# Tuning a minibinder against SbnB

The target is SbnB, a bacterial protein involved in making 2,3-diaminopropionate.

Target sequence: MSSPGTETSLEHAIRQSDVIVFATTAASPHLHDPEWFSHCPVVLHLSLRDLAPSIVQASCNVVDDIDHCLRAMTSLHLTEVATGHRRFVRTSLPHLLCGGELPARDRPIVFSPFGLGILDIAVGHWVYERLADRQAPVPRFYFDLQRA

Starting binder, 86 residues: GSVRNYFFAFEDEDGNELRIDLKVEYEEDEDGKEKVIDLDAIAAFKNSKNLEANLEDAAQFIDFLKDLSEEDFDEDIEEKLKEFFS

The two are predicted to dock like this:
């Protein structure tokens, strides 16, 4: 049974959760404290720039396309500017789809797809099912990703 | 445009927890119907059973957001939210 209307702080909710989804229009990072993620959740960072470089550097970052994700002032782009390197990008969704191992759960795993839009979670879910010995149809993308 | 904030927090018997912060921005069309022009979401999922269940819940929520952003809305947006979270 649902209990809508009970409000808790965002920090508390993040610290207690195993999966966190960001789908915002934030103009700049608004989460800065990597300790909110010290329990090593999976983060679906579907928007561009919610996470500050301090969090990105503390995370295992999985992207769809490295060059695209390191543009447009994304959290990843801001982190490359701050650090001068790209080593915080650990793997890509295509690599995982081709049978690559899932990252270890010793730090937050942040999926930061760029250009796939709102369907990125379906691809990530498909990857987890494939790697857990389940069979799932490959998602088909029929959406024009250049529409807002 | 006008902004409405929705906050949901759910806990079931199995210890699964879900919090959703949803901000919806509207503007009125010529007929006085409200149209969604912006949608911001932060969702946090805890499932005591496994990560895969959390990802399925997240996938359902993302599908809901997609449907919400693609429709011309009038008063039905609140009913859609009630149905999703019921």
């Amino acid at each position: 049974m649902s209990s809508p209307g009970t409000e808790t702080s965002l920090e508390h909710a993040i610290r207690q959760s195993d999966v966190i989804v960001f789908a915002t229009t934030a103009a700049s990072p608004h989460l800065h404290d990597p300790e909110w993620f010290s329990h090593c959740p999976v983060v679906l960072h579907l928007s561009l720039r919610d996470l500050a470089p301090s969090i990105v550097q503390a995370s295992c970052n999985v992207v769809d396309d490295i060059d695209h994700c390191l543009r447009a002032m994304t959290s990843l782009h801001l982190t490359e500017v701050a650090t001068g390197h790209r080593r915080f990008v650990r793997t890509s969704l295509p690599h995982l789809l081709c049978g690559g191992e899932l990252p270890a759960r010793d730090r937050p795993i942040v999926f930061s797809p760029f250009g796939l839009g709102i369907l990125d979670i379906a691809v990530g879910h498909w990857v987890y099912e494939r790697l857990a010995d389940r069979q799932a149809p490959v998602p088909r993308f029929y959406f024009d990703l250049q529409r807002a | 445009g006008s902004v409405r904030n929705y906050f949901f927090a759910f806990e079931d018997e199995d210890g699964n927890e879900l919090r959703i912060d949803l901000k919806v921005e509207y503007e009125e069309d010529e007929d006085g119907k409200e149209k969604v022009i912006d949608l911001d979401a932060i969702a946090a999922f805890k499932n005591s059973k496994n990560l895969e269940a959390n990802l399925e819940d997240a996938a359902q929520f993302i599908d809901f957001l997609k449907d919400l952003s693609e429709e011309d809305f009038d008063e039905d947006i609140e009913e859609k939210l009630k149905e999703f979270f019921s």

Every structure and binding effect here is computed, not measured.

The starting binder lays its third strand alongside a target strand, pairing the backbones of its Ala41, Ala43 and Phe45 with the target stretch from Asp18 to Ala23. At one end, binder Asp40 hydrogen-bonds to target Thr25. The binder's first helix covers a largely hydrophobic patch that includes target Val19, Ile121 and Tyr128, while its second strand meets the target helix bearing Ser9, Leu10 and Ala13.

All edits are to the binder. Each mutant is built from and compared with the reference, the best design so far.

## 1. What does D40E do?

Asp40 touches target Thr24 and hydrogen-bonds to both the backbone and side chain of target Thr25.

Prediction: The mutant ranks far lower. The binder shifts, and Glu40 loses the backbone bond, suggesting that glutamate is too long for this loop.

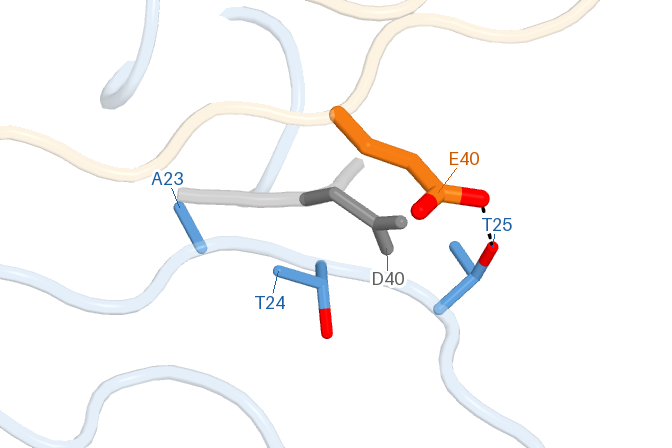
D40E beside target Ala23, Thr24 and Thr25, with the old side chain gray, the new one orange and target residues blue. Each close-up shows one of several predicted models, with close polar atoms joined by dashes; the text goes by what most predictions agree on, which may be fewer bonds.

## 2. What about R19W+E52D+L55F?

Arg19 lies against target Ser9, Leu10 and Ala13 and hydrogen-bonds to the nearby backbone. Glu52 grazes target Ala132, and Leu55 meets target Val19 and Tyr128.

Prediction: This is a better predicted binder and becomes the reference. Trp19 covers the same helix without hydrogen bonds, Asp52 forms a salt bridge with target Arg134, and Phe55 adds target Val42. Broader aromatic packing may help, though no edit can be credited alone.

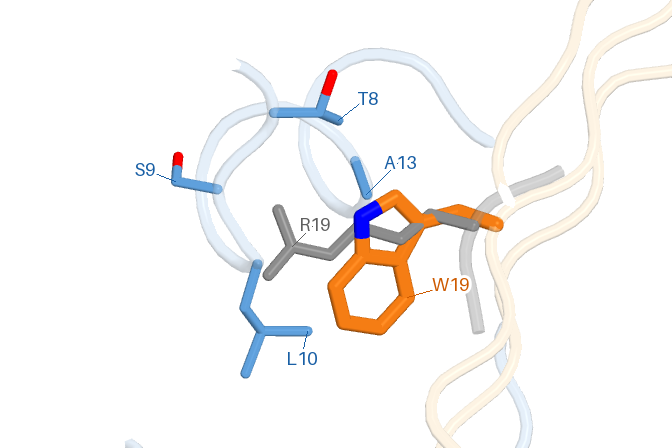
R19W with target Thr8, Ser9, Leu10 and Ala13.

## 3. How does S48P fare?

Ser48, in the loop after the third strand, makes no lasting target contact.

Prediction: The modelled interaction gets much weaker, with no reliable placement for the binder. Proline may restrict the turn between strand and helix.

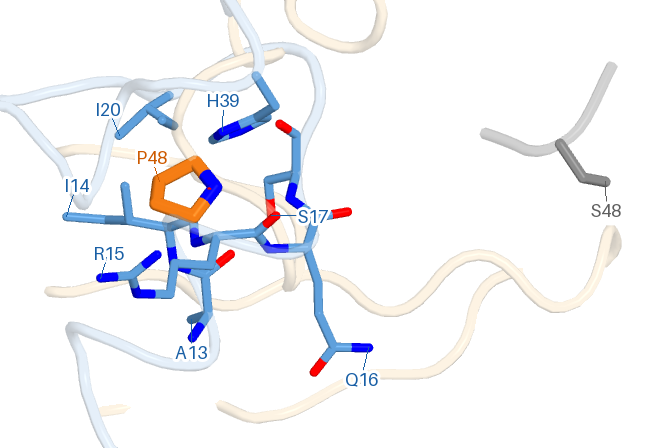
S48P overlaid on the reference pose, near target Ala13 to Ser17.

## 4. What does D40E do in this reference?

Asp40 still touches target Thr24 and hydrogen-bonds to target Thr25.

Prediction: It ranks far lower again. The binder sits differently and Glu40 has no stable partner, reinforcing the idea that length matters here.

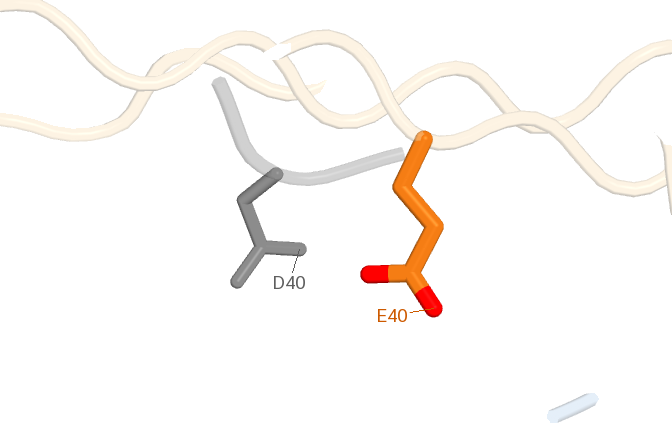
D40E, with no target residue close enough to draw.

## 5. What follows from A9K+F45L+E56L?

Ala9, on the first strand, brushes target Ser3. Phe45 pairs with the backbone of target Asp18 and Val19, while helical Glu56 has no consistent partner.

Prediction: A much weaker binder is expected. Leu45 keeps the backbone bonds and touches target Val19, while Lys9 and Leu56 engage nothing steadily. The pose changes, but these contacts do not explain the drop.

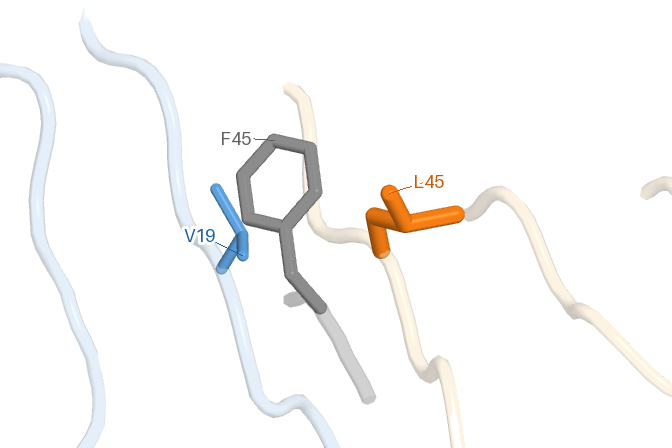
F45L beside target Val19.

## 6. How about A43V+I62S+K66L?

Ala43 pairs with target Val21. On the first helix, Ile62 rests against target Val21, Leu46 and Ile121, while Lys66 lacks a regular partner.

Prediction: This mutant is predicted to bind far more weakly. Val43 stays paired and Leu66 stays unengaged, but the binder shifts and Ser62 only skims target Ile118. Lost hydrophobic packing is one plausible cause.

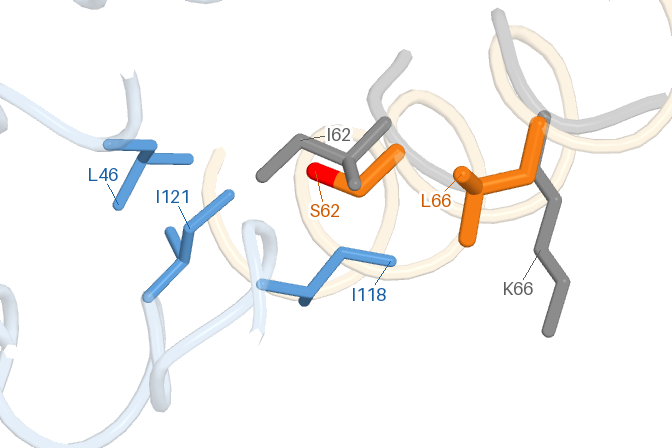
I62S+K66L with target Leu46, Ile118 and Ile121.

## 7. What does L51I change?

Leu51, on the first helix, only grazes target Val19 and Tyr128.

Prediction: The mutant ranks higher and is the new reference. Ile51 settles against target Tyr128, and binder Ala58 gains contact with target Ile121. Branching closer to the backbone apparently seats the helix better.

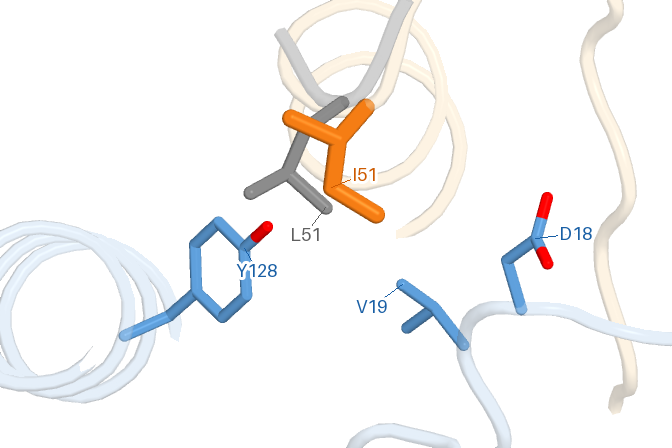
L51I with target Asp18, Val19 and Tyr128.

## 8. What happens with W19R+N54P?

Trp19 covers target Ser9, Leu10 and Ala13, and Asn54 touches target Val19.

Prediction: It is a far poorer predicted binder, with no dependable pose. Proline probably disrupts the first helix, though losing the tryptophan may also contribute.

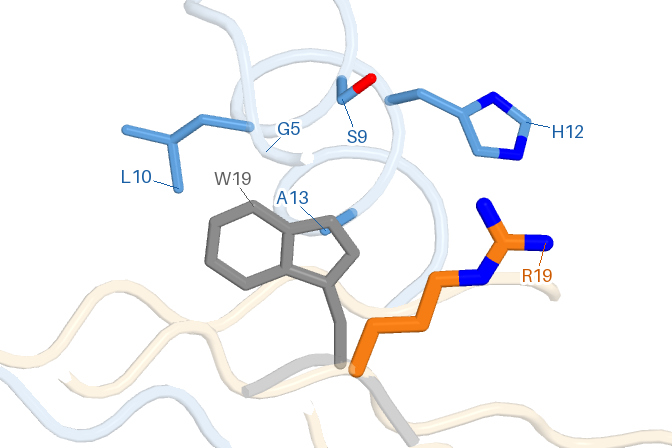
W19R overlaid on the reference pose, near target Ser9, Leu10 and Ala13.

## 9. Where does E11Q+L39I+A41G rank?

Glu11, on the first strand, has no lasting contact. Leu39 brushes target Ala23 and Thr25, and Ala41 pairs with target Ala23.

Prediction: It ranks far lower. In a different pose, Gln11 reaches target Thr24, while Ile39 and Gly41 disengage. Glycine's flexibility may loosen the pairing strand.

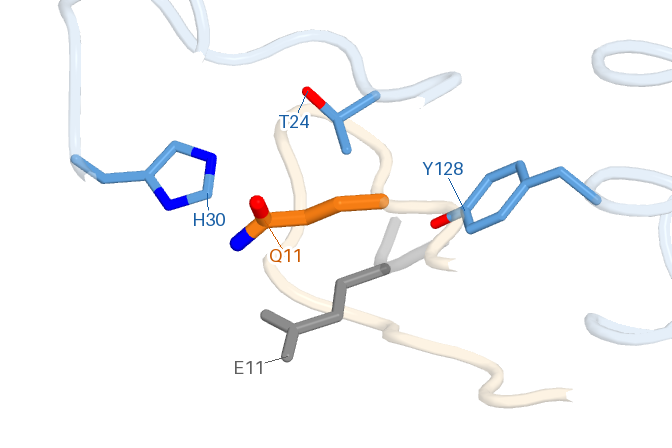
E11Q with target Thr24, His30 and Tyr128.

## 10. What about A41G+F55Y+K66R?

Ala41 pairs with target Ala23, and Lys66 skims target Ile118. Phe55 nestles among target Val19, Val42, Leu44, His125 and Tyr128.

Prediction: The modelled interaction gets much weaker. Gly41 stays paired and Arg66 gains a salt bridge to target Asp64, but Tyr55 moves to target Leu96, Leu102 and Phe111. Leaving the original pocket may outweigh the new contacts.

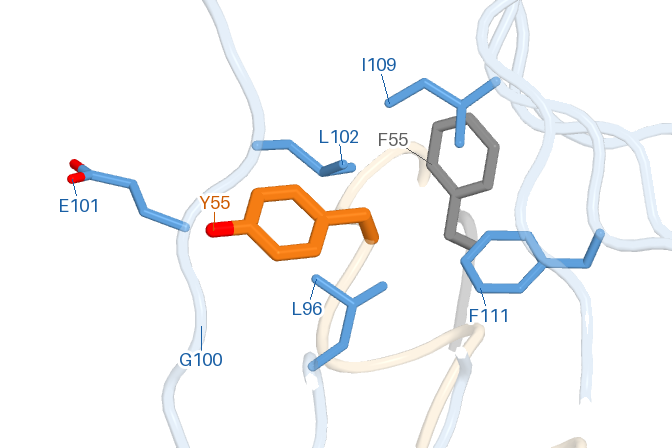
F55Y with target Leu96, Leu102 and Phe111.

## 11. How does D40M+K46V compare?

Asp40 hydrogen-bonds to target Thr25. At the strand's other end, Lys46 lightly contacts target Gln16 to Asp18.

Prediction: It is expected to be a much weaker binder. The pose shifts, Val46 meets target Gln16, and Met40 touches target Thr24 and Thr25 without hydrogen bonds. Packing seems a poor substitute for aspartate's polar grip.

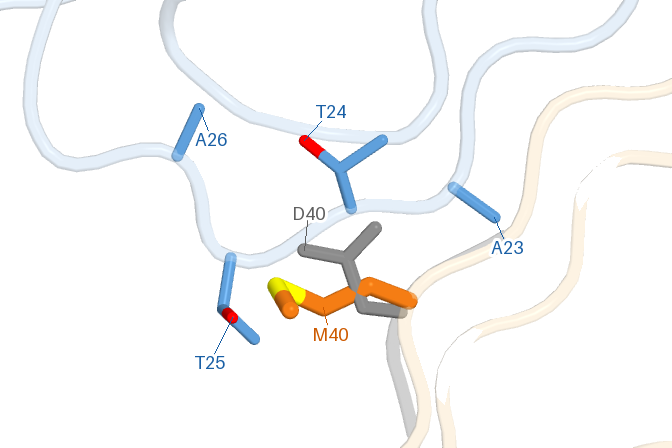
D40M beside target Ala23 to Ala26.

## 12. What does A43G do?

Ala43 bonds to the backbone of target Val21, midway along the paired strands.

Prediction: The mutant ranks far lower. The binder docks differently and Gly43 loses the pairing. Glycine can make the same backbone bonds, so its poor strand-forming tendency is a likely reason.

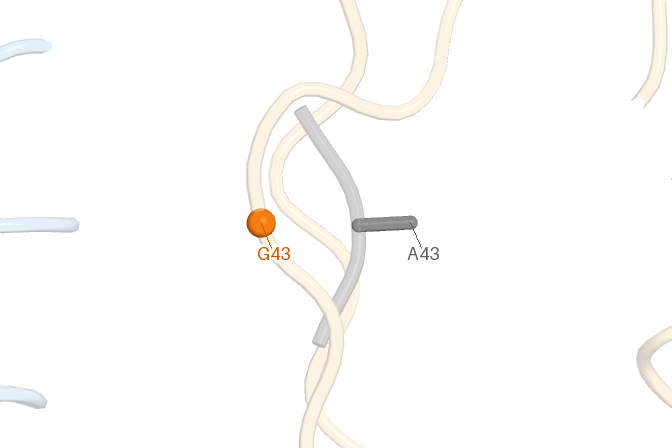
A43G, with no target residue near enough to show.

## 13. How does N54F fare?

Asn54 leans on target Val19 from the first helix.

Prediction: This is a much poorer predicted binder. Phe54 only grazes target Val21, and the shifted binder's Trp19 leaves target Ser9 and Leu10. The ring may be too bulky here.

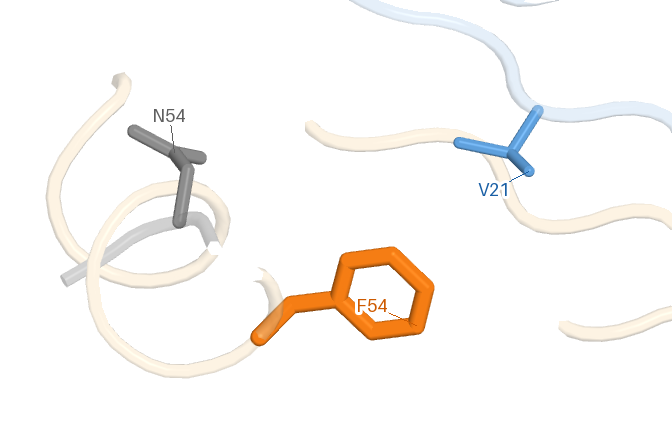
N54F near target Val21.

## 14. What follows from E17W+F45L+D52L?

Glu17, on the second strand, brushes target Gln16. Phe45 pairs with target Asp18 and Val19, and Asp52 hydrogen-bonds to target His125, near the target's like-charged Glu129.

Prediction: The mutant is predicted to bind far more weakly. No trustworthy pose emerges, so contacts cannot identify the cause. F45L also appears in mutant 5, but is isolated in neither.

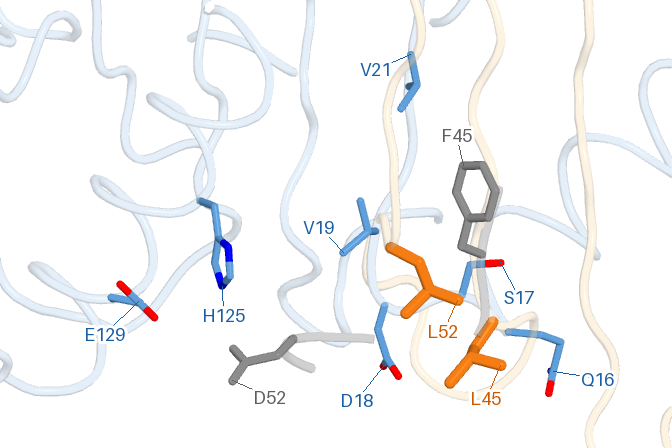
F45L+D52L overlaid on the reference pose, near target Asp18, Val19, His125 and Glu129.

## 15. What happens with F7W+L81V?

Phe7, on the first strand, touches target Pro4. Leu81, on the second helix, makes no persistent target contact.

Prediction: The modelled interaction gets stronger, and both edits enter the reference. Trp7 covers target Ser9, Leu10 and Ala13, Trp19 moves toward target Gln16, and binder Asp38 gains a hydrogen bond to target Thr25. The larger ring plausibly improves coverage of the target helix, although an indirect effect of Val81 cannot be excluded.

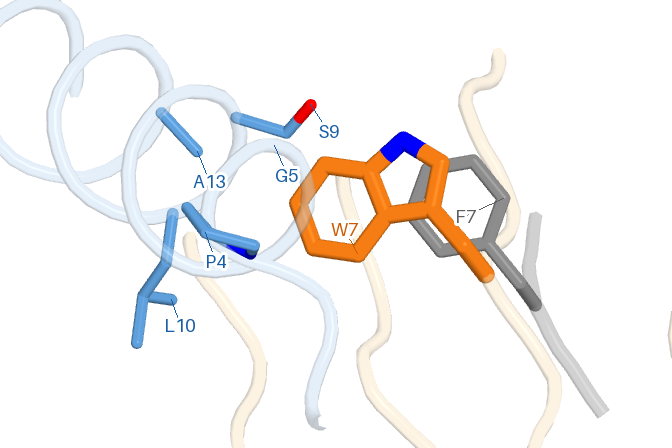
F7W with target Pro4, Ser9, Leu10 and Ala13.

## 16. Where does A44V+F55Y rank?

Ala44 faces target Ala13 from the third strand. Phe55 fills the pocket lined by target Val19, Val42, Leu44, Gly124, His125 and Tyr128.

Prediction: It ranks far lower. Val44 gains neighbors and Tyr55 hydrogen-bonds to the target backbone, but its ring leaves target Val19 and Val42. Binder Trp7 also slips off target Ser9 and Leu10. Added bulk at either site may displace the binder.

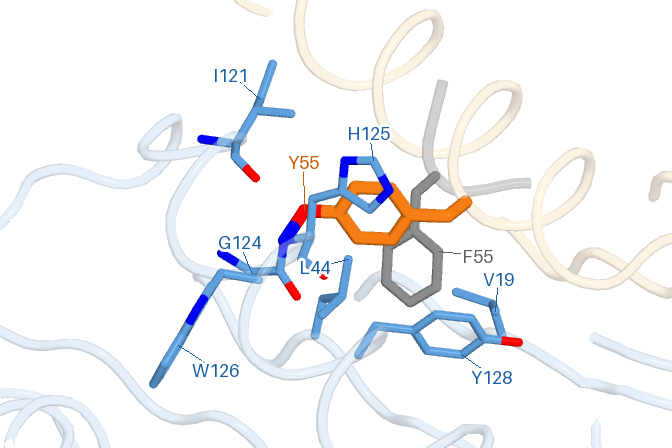
F55Y with target Leu44, Ile121, Gly124, His125 and Tyr128.

## 17. How about A43R+A59R+I62M?

Ala43 pairs with target Val21. Ala59 and Ile62 both contact target Ile121, and Ile62 also reaches target Leu46.

Prediction: A far weaker binder is expected, and its placement is uncertain. Long, charged arginines probably suit these snug, nonpolar sites poorly.

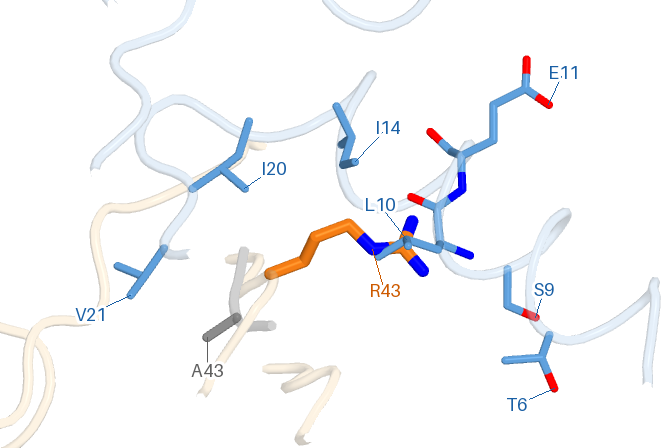
A43R overlaid on the reference pose, near target Leu10, Ile20 and Val21.

## What SbnB wants from a binder

The best design is mutant 15, which carries F7W+R19W+L51I+E52D+L55F+L81V. It ranks far higher than the start, and its interface is predicted with confidence.

Final sequence: GSVRNYWFAFEDEDGNELWIDLKVEYEEDEDGKEKVIDLDAIAAFKNSKNIDANFEDAAQFIDFLKDLSEEDFDEDIEEKVKEFFS

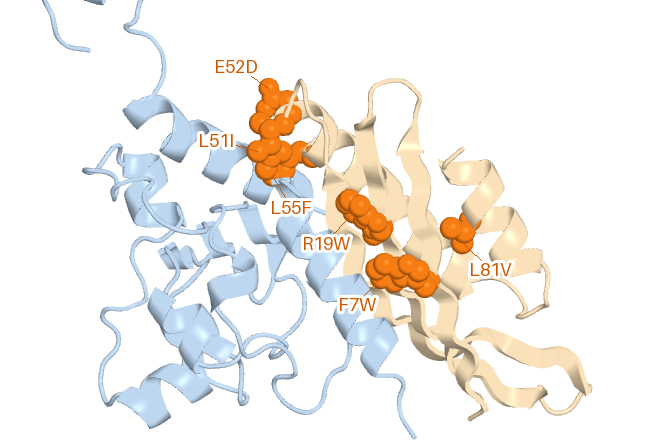
The final complex, with the target pale blue, the binder pale orange and side chains that differ from the start as orange spheres.

The predictions favor a firm binder strand paired with target Asp18 to Ala23. In the best design, binder Ala41, Ala43 and Phe45 supply the backbone bonds, and Ile42 adds hydrophobic packing. A short aspartate at binder position 40 is preferred for gripping target Thr25.

They also favor nonpolar cover on both sides of that strand. Binder Trp7 and Trp19 share the target helix from Ser9 to Gln16. On the other side, binder Ile51 meets target Tyr128, Phe55 fills the adjoining pocket, and binder Ala58, Ala59 and Ile62 surround target Ile121. Of the retained edits, only L51I is tested alone.

The predictions disfavor lengthening binder Asp40, glycine at 43, proline at 48 and a bulky ring at 54. Combined edits also warn, less directly, against glycine at 41, leucine at 45, tyrosine at 55, and polar or charged side chains at 43, 59 and 62. New hydrogen bonds and salt bridges do not appear to compensate when the binder is pulled off its hydrophobic contacts.